Side-chain choices for a nanobody against an Actinomycetes carrier domain

A methionine sits on a helix of the target, offering a flexible, oily side chain between a small patch of serine, isoleucine and alanine and a scattering of acidic residues. The target is a carrier domain-containing protein from Actinomycetes, possibly a single domain of it, and the binder is a nanobody.

Target sequence: MADVDTSATRQGPQGLDGLAAALAQAWHGVLGSLPGDDSDFYEAGGTSIDAARIASQAAEFAPDVEDLDVALMTALLDEARFGDVRRLGLESIDRARGGSA

Starting nanobody: EVQLVESGGGVVQPGGSLRLSCAASGFTVEDADLYWYRQAAGIERELIASIYDGDYTLYVDSVKGRFTISRDNSENTMYLQMNSLRAEDTGLYYCAADPDGRVYGRRDRLYWGQGTLVTVSS

Predicted structure:
């Protein structure tokens, strides 16, 4: 009972805000605008090299997760919406740390 | 009209090498973002390598050190050199291109070749 983290900014044990912050920082640094959950990568002017740069920088949040940069790049290209990219990135981290792959 | 034509696939023994080619027309490979994807049976197509302006490259960890993406601007052709091939490299290999970035950034909106089959079997 005492290990419920009420002082963490969010509910996840892995610092859910950490990936969101890293991804938002990378997005801002490459595209020049701060993203919200509904921000669209292509509407923000993103190109494929921008996706690669954002993904590579954001993946440094979890360097132990292999191919997180490829997963984030794929999500940027396929889903485009910041909120969806963040969610898919978290699923990729969870899969790598809790799954068989 | 943008077209991509892969070639170079075939059957090879584990530990062997192949070089895939992707001949492009309708745009200049020098100015484009270029990709290799592969698709194993029953699995979604996955990006394995990319090359961008300035020869910036990205590889998945499973091919890093074994595969090299490159382009020859004079022949308007992209290559994938595959060394130390393994059974798990078996699959259909697609080249893809984004000549214009924004319009073709989505995977479903990239220009695609038809694929070339690589089989690694003893």
């Amino acid at each position: 009972m005492a290990d419920v983290d009420t002082s963490a900014t969010r509910q996840g044990p892995q610092g859910l805000d950490g990936l969101a912050a890293a991804l938002a920082q990378a997005w801002h640094g490459v595209l020049g605008s701060l993203p919200g959950d509904d921000s669209d990568f292509y509407e923000a002017g993103g190109t494929s090299i921008d996706a690669a740069r954002i993904a590579s920088q954001a993946a440094e949040f979890a360097p132990d997760v292999e191919d997180l940069d490829v997963a984030l790049m794929t999500a940027l290209l396929d889903e485009a919406r910041f909120g969806d990219v963040r969610r898919l990135g978290l699923e990729s981290i969870d899969r790598a740390r809790g799954g068989s792959a | 009209e943008v077209q991509l034509v892969e070639s170079g696939g075939g059957v090879v023994q584990p530990g062997g090498s192949l070089r895939l080619s992707c001949a492009a027309s309708g745009f200049t490979v020098e100015d484009a973002d270029l990709y290799w994807y592969r698709q194993a049976a029953g699995i979604e197509r996955e990006l394995i390598a990319s090359i961008y302006d300035g020869d910036y490259t990205l590889y998945v960890d499973s091919v890093k050190g074994r595969f090299t993406i490159s382009r020859d601007n004079s022949e308007n052709t992209m290559y994938l050199q595959m060394n130390s091939l393994r059974a798990e490299d078996t699959g259909l290999y697609y080249c893809a291109a984004d000549p214009d970035g924004r319009v073709y950034g989505r995977r479903d909106r990239l220009y695609w070749g038809q694929g070339t089959l690589v089989t690694v079997s003893s």

Numbering runs sequentially along each chain and follows no antibody scheme. At the start, the binder's CDR2 lies against target S48, I49, A52 and that methionine, M73, while CDR3 arginines reach target D40 and D78. Every structure and outcome here is computed, and none is confirmed by experiment. Each variant is made from the parent, meaning the best design so far, and is compared with it.

Q: Does the D33->Y/G101->H/R106->W variant lose affinity for the target?

A: Yes, it is predicted to lose affinity. In the parent, D33 in CDR1 and G101 in CDR3 graze the target's T47 to I49 stretch, while R106 pairs with target D40 and leans on Y42. The variant yields no reliable pose, so we cannot tell which of the new rings is at fault.

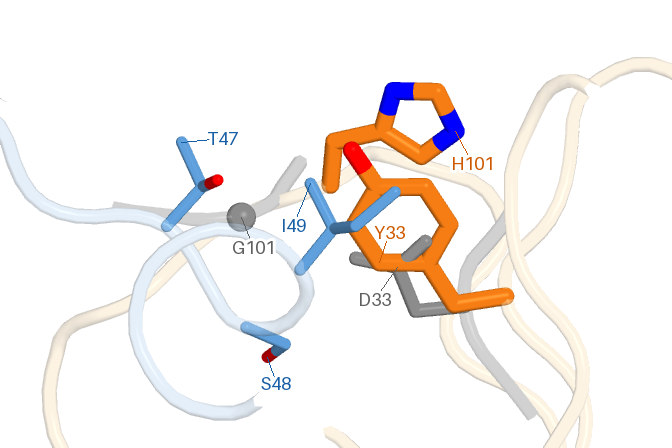
D33->Y and G101->H near target T47, S48 and I49, with old side chains gray, new ones orange and target residues blue. These views use one predicted model apiece and draw its polar contacts as dashes; the discussion ignores those that don't recur across predictions.

Q: Would Y35->T/R107->S bind more weakly than the parent, or more strongly?

A: Probably neither; the predictions are roughly equal. Shortening Y35 in CDR1 removes its hydrogen bond to target S48. In CDR3, S107 hydrogen-bonds to target D78 where arginine forms a salt bridge, which may be an adequate substitute. The parent stays.

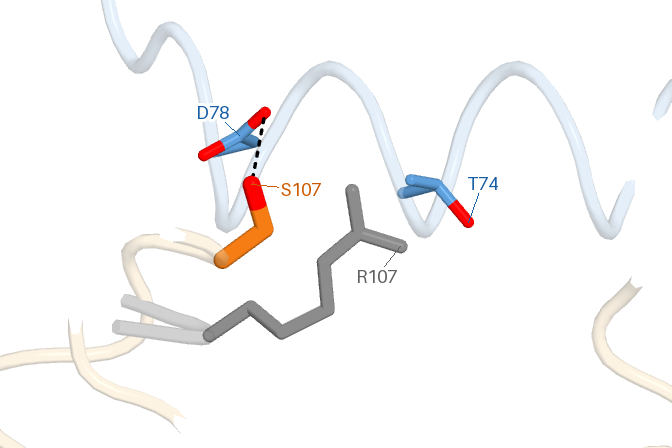
R107->S beside target T74 and D78.

Q: Would D98->E strengthen how the binder grips the target?

A: No, modelled binding stays roughly where it is. Neither acid at this CDR3 position keeps in touch with the target. Elsewhere, binder Y56 meets target I49 and binder K64 pairs with target D69, without evident benefit.

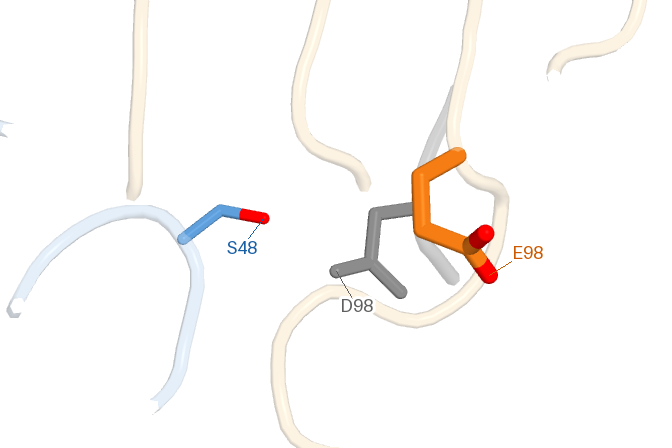
D98->E, with target S48 drawn.

Q: What do you predict Y56->V/R107->H does to target engagement?

A: Weaker engagement is expected. The variant removes a CDR2 ring resting on target A52 and the arginine paired with target D78. Its own pose is too uncertain to interpret, and either replacement could be responsible.

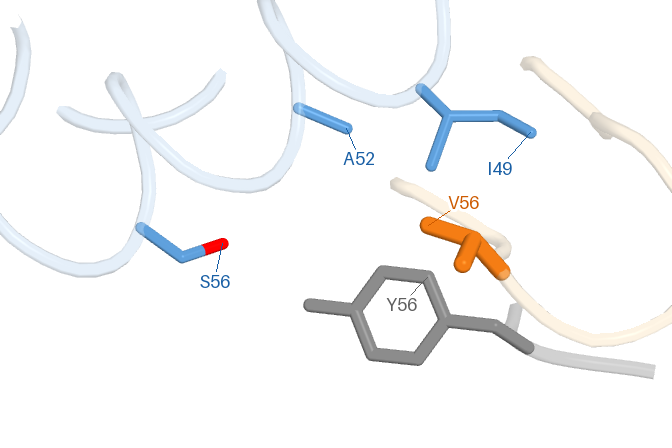
Y56->V near target I49, A52 and S56.

Q: Can the Y52->F variant out-bind the parent?

A: Yes, by a large predicted margin, and it becomes the parent. This CDR2 ring lies against target S48, I49, A52 and M73 both before and after, and binder Y56 now also reaches target I49. Only a hydroxyl is removed. A plausible inference is that this largely nonpolar patch gives that group too little in return for shedding its water.

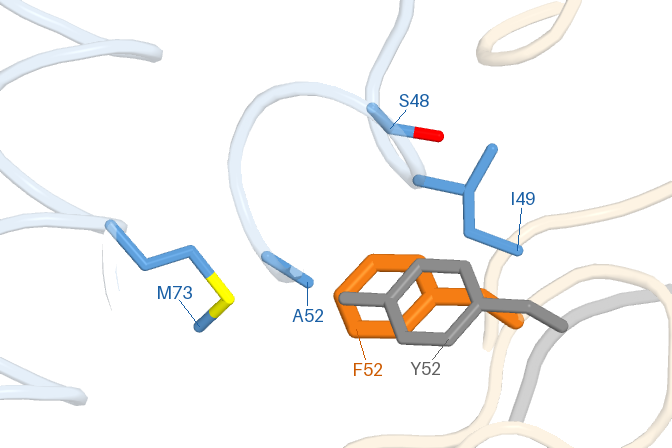
Y52->F among target S48, I49, A52 and M73.

Q: Does F52->Y/Y56->F/G101->P give up affinity?

A: Yes, the computed loss is large. Position 52 keeps its neighbours but regains the hydroxyl. F56 still covers target I49, A52 and R53 but lacks tyrosine's hydrogen bond to target S56, and P101, like glycine, only brushes target S48. Binder R106 and R107 also lose their salt bridges. The restored hydroxyl probably contributes, though the shares cannot be separated.

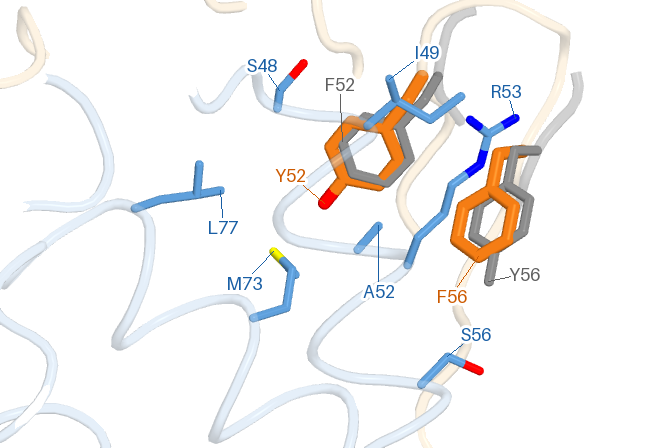
F52->Y and Y56->F with target I49, A52, R53, S56 and M73.

Q: Would G105->N/D108->R bind more weakly or more strongly than the parent?

A: More strongly, the prediction says, and both CDR3 replacements carry forward. D108 has no lasting contact, whereas R108 forms a salt bridge with target D78, lies against L77 and hydrogen-bonds through its backbone to Y42. N105 only skims target Y42 and E43. Along the loop, binder G101 gains a backbone bond to target S48, binder R107 settles on target Y42 and the D78 backbone, and binder R106 releases target D40. Reversing a negative charge beside an acidic surface is an attractive explanation, but neither replacement is tested alone.

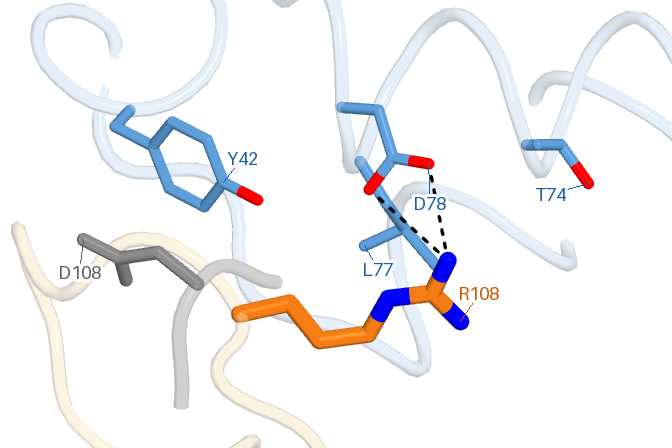
D108->R near target Y42, L77 and D78, with the old binder laid onto the new pose.

Q: Would S50->Y/L58->W/N105->V tighten the grip?

A: No, the modelled grip weakens. In CDR2, Y50 presses on target M73, which serine scarcely reaches. W58 leaves leucine's contacts with target A52 and M73, instead touching V70 and hydrogen-bonding to D69, while V105 meets target G45. Binder F52 slips off target A52, so the added bulk may be crowding the central patch.

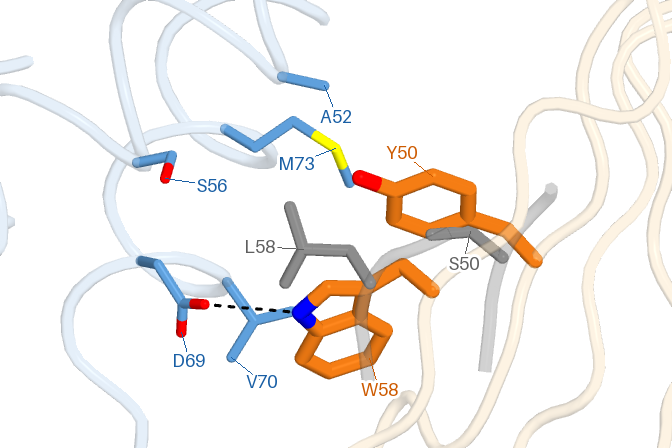
L58->W and S50->Y near target A52, D69, V70 and M73.

Q: What consequence do you expect from D33->N/L58->S/N105->K?

A: Much weaker engagement is predicted. N33 keeps aspartate's hydrogen bond to target S48, and K105 stays at the fringe near target Y42. S58 gives up leucine's packing against target A52, D69 and M73, and binder Y56 and G101 lose hydrogen bonds. Loss of nonpolar cover over the methionine is a likely contributor, though it is not isolated.

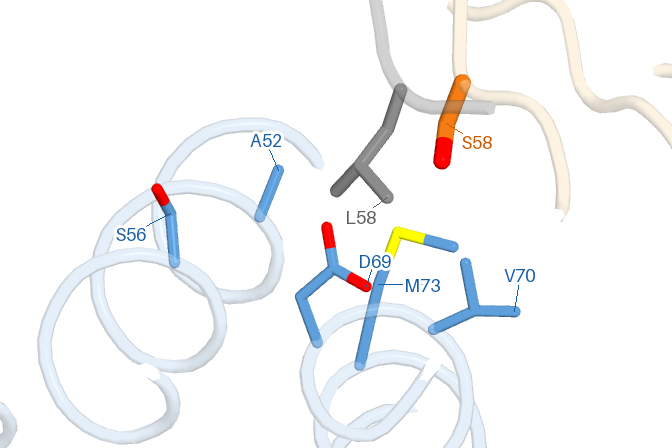
L58->S beside target A52, D69, V70 and M73.

Q: Can Y56->W/Y104->L out-bind the parent?

A: No, it ties in predicted binding, and the parent stays. W56 lies over target I49, A52 and S56, much of the surface that tyrosine uses, which suggests that another large ring can serve. In CDR3, L104 only grazes target G45 and T47, where tyrosine rests on T47.

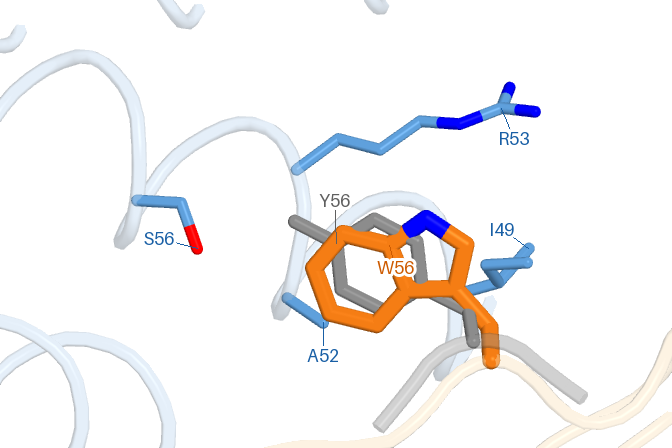
Y56->W against target I49, A52, R53 and S56.

Q: Does the Y56->D/G101->Q/N105->T variant lose affinity?

A: Yes, computed affinity falls. D56 hardly reaches target I49, leaving the ring's helical surface uncovered. Q101 hydrogen-bonds to target S48 in place of glycine's backbone bonds, and T105 remains peripheral. Binder F52 and L58 each lose some packing too. A short acid seems poorly suited to position 56, but the other replacements may share the cost.

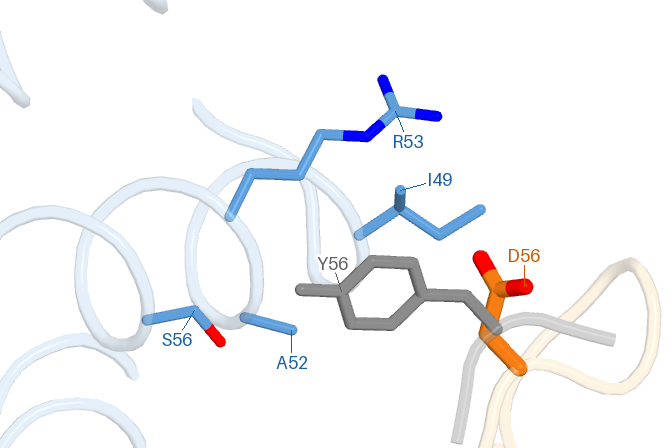
Y56->D near target I49, A52, R53 and S56.

Q: Would F52->Y on its own bind more weakly than the parent, or more strongly?

A: More weakly, by prediction. Tyrosine still touches target S48, I49 and M73 but loses A52, and framework L47 comes away from target V70. The preference for phenylalanine thus holds with the altered CDR3, again consistent with an unwelcome hydroxyl.

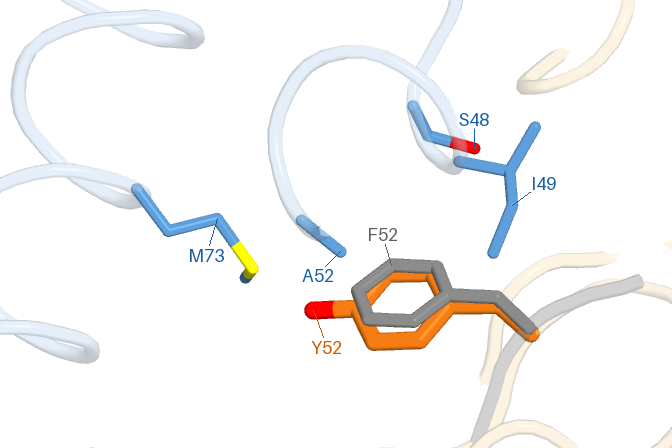
F52->Y among target S48, I49, A52 and M73.

Q: Would D33->S/L58->V/R102->Q strengthen the binder's hold?

A: Yes, it strengthens modelled binding, and this variant becomes the parent. S33 keeps the hydrogen bond to target S48. V58 retains target M73 while letting go of A52 and D69, and Q102 in CDR3, like arginine, merely brushes target T47. Binder Y56 loses its hydrogen bond to target S56, so that bond appears dispensable. These contacts do not explain the gain, and no single replacement can claim it.

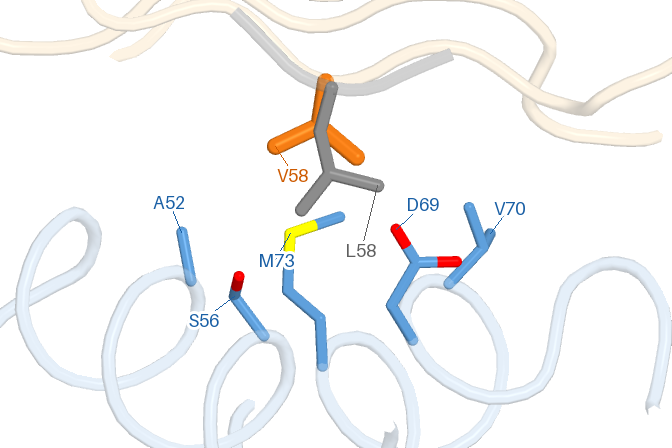
L58->V beside target A52, D69, V70 and M73.

Q: What is your prediction for target engagement with D53->F?

A: No change is expected. Aspartate and phenylalanine at this CDR2 position both just graze target I49, so the ring apparently finds little to cover. Binder S33 loses its bond to target S48 and binder Y104 its packing on target T47, with no net effect.

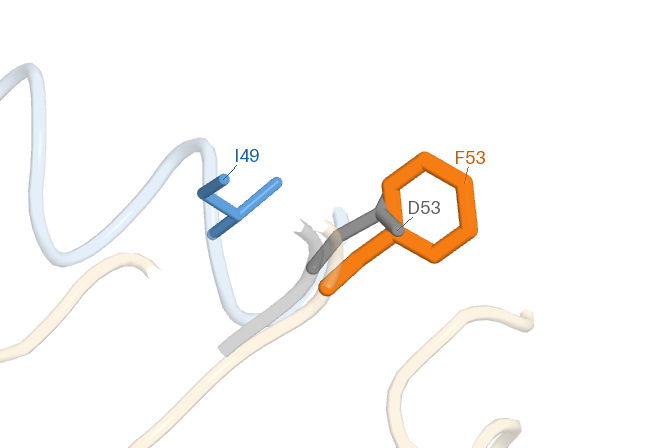
D53->F near target I49.

Q: Can the Y56->L variant out-bind the parent?

A: No, its predicted binding falls short. Tyrosine spans target I49, A52 and R53, while leucine reaches only I49; binder Y104 also leaves target T47. Taken with the tie for the tryptophan variant, this suggests that position 56 needs the breadth of a ring as well as hydrophobicity.

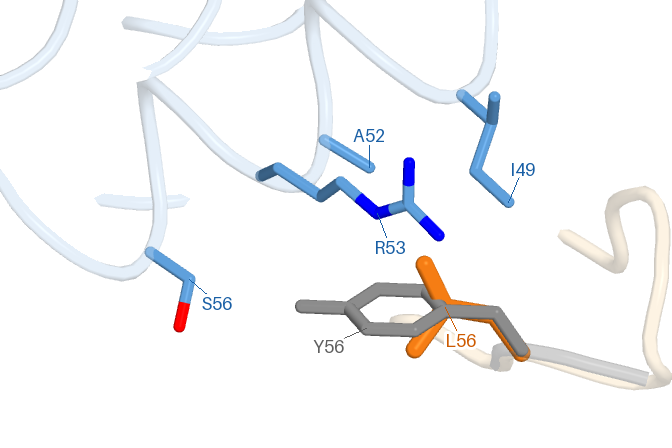
Y56->L against target I49, A52, R53 and S56.

Q: Does R106->K cost any affinity?

A: No, computed affinity is preserved. In this parent R106 no longer pairs with target D40 and only skims Y42. Lysine does the same with the same charge, and the parent is kept.

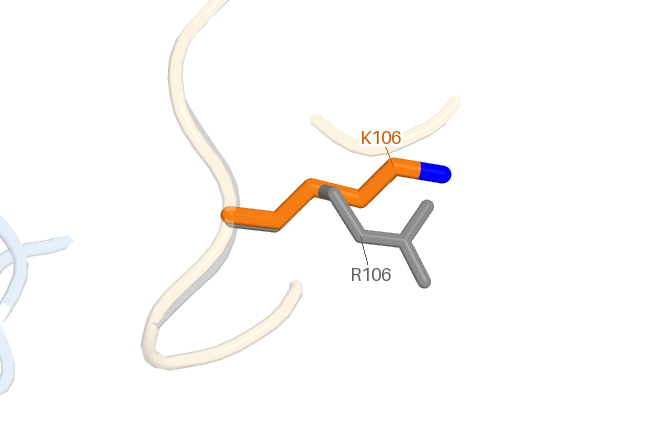
R106->K, with no target residue close enough to be drawn.

Q: Would R107->N make for weaker binding than the parent, or stronger?

A: Weaker binding is the expectation. Arginine lies on target Y42 and hydrogen-bonds to the D78 backbone, whereas asparagine holds no stable contact. Binder R108 loses its bond to target Y42, and new contacts from binder Y104 and R106 seem not to compensate. The earlier serine at 107, in a variant that ties, still reaches target D78, so keeping that link may matter more than the charge.

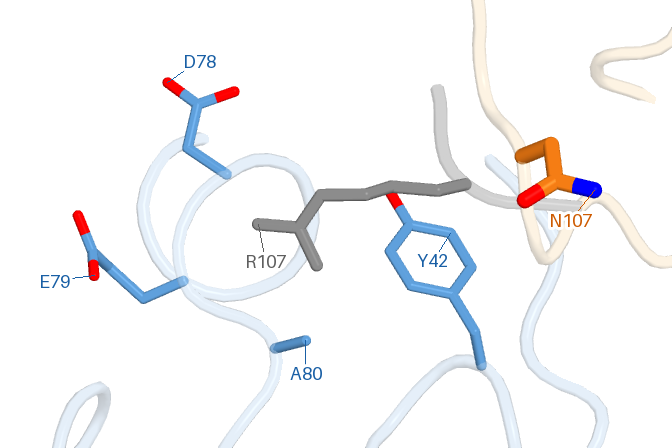
R107->N near target Y42, D78, E79 and A80.

Q: Would G101->S strengthen the grip on the target?

A: No, predicted binding stays about level, and glycine is retained. Serine only brushes target T47 and S48, losing glycine's backbone hydrogen bonds to S48, and binder S33 loses its bond there as well. These bonds may therefore add little net stability, perhaps because water can replace them.

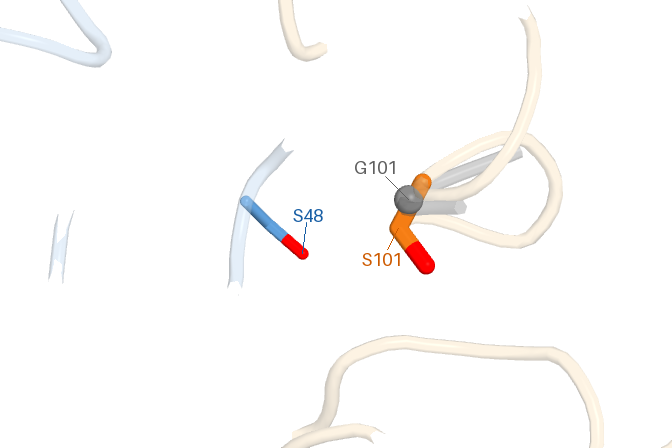
G101->S beside target S48.

The best design overall carries D33->S/Y52->F/L58->V/R102->Q/G105->N/D108->R. It is predicted to bind far better than the start, and its interface is modelled with confidence.

Final nanobody: EVQLVESGGGVVQPGGSLRLSCAASGFTVEDASLYWYRQAAGIERELIASIFDGDYTVYVDSVKGRFTISRDNSENTMYLQMNSLRAEDTGLYYCAADPDGQVYNRRRRLYWGQGTLVTVSS

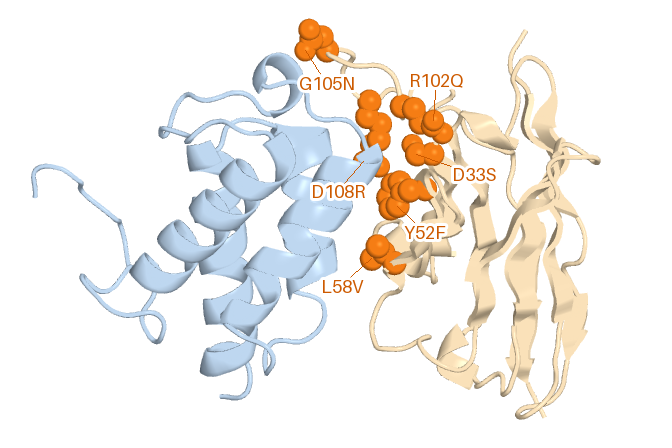
The whole final complex, with the target pale blue, the binder pale orange and side chains that differ from the start as orange spheres.

For this target, the predictions favor a nonpolar CDR2 face. Binder position 52 is best as phenylalanine, set against target S48, I49, A52 and M73. Position 56 wants a broad ring, tyrosine or possibly tryptophan, over target I49 and A52. Position 58 appears to suit valine or leucine on target M73, although that evidence comes from combined replacements.

At the acidic edge, the predictions favor arginines at binder 107 and 108, together engaging target Y42, L77 and D78, with R108 introduced only alongside N105. Framework V60 and D61 also meet the target around D67 but are untested. Binder positions 53, 98 and 106 tolerate the single replacements tried, as does 101 with serine. The things to avoid are a hydroxyl on ring 52, a smaller nonaromatic residue at 56, a side chain at 107 that loses touch with target D78 and, less certainly, a tiny polar or very bulky residue at 58.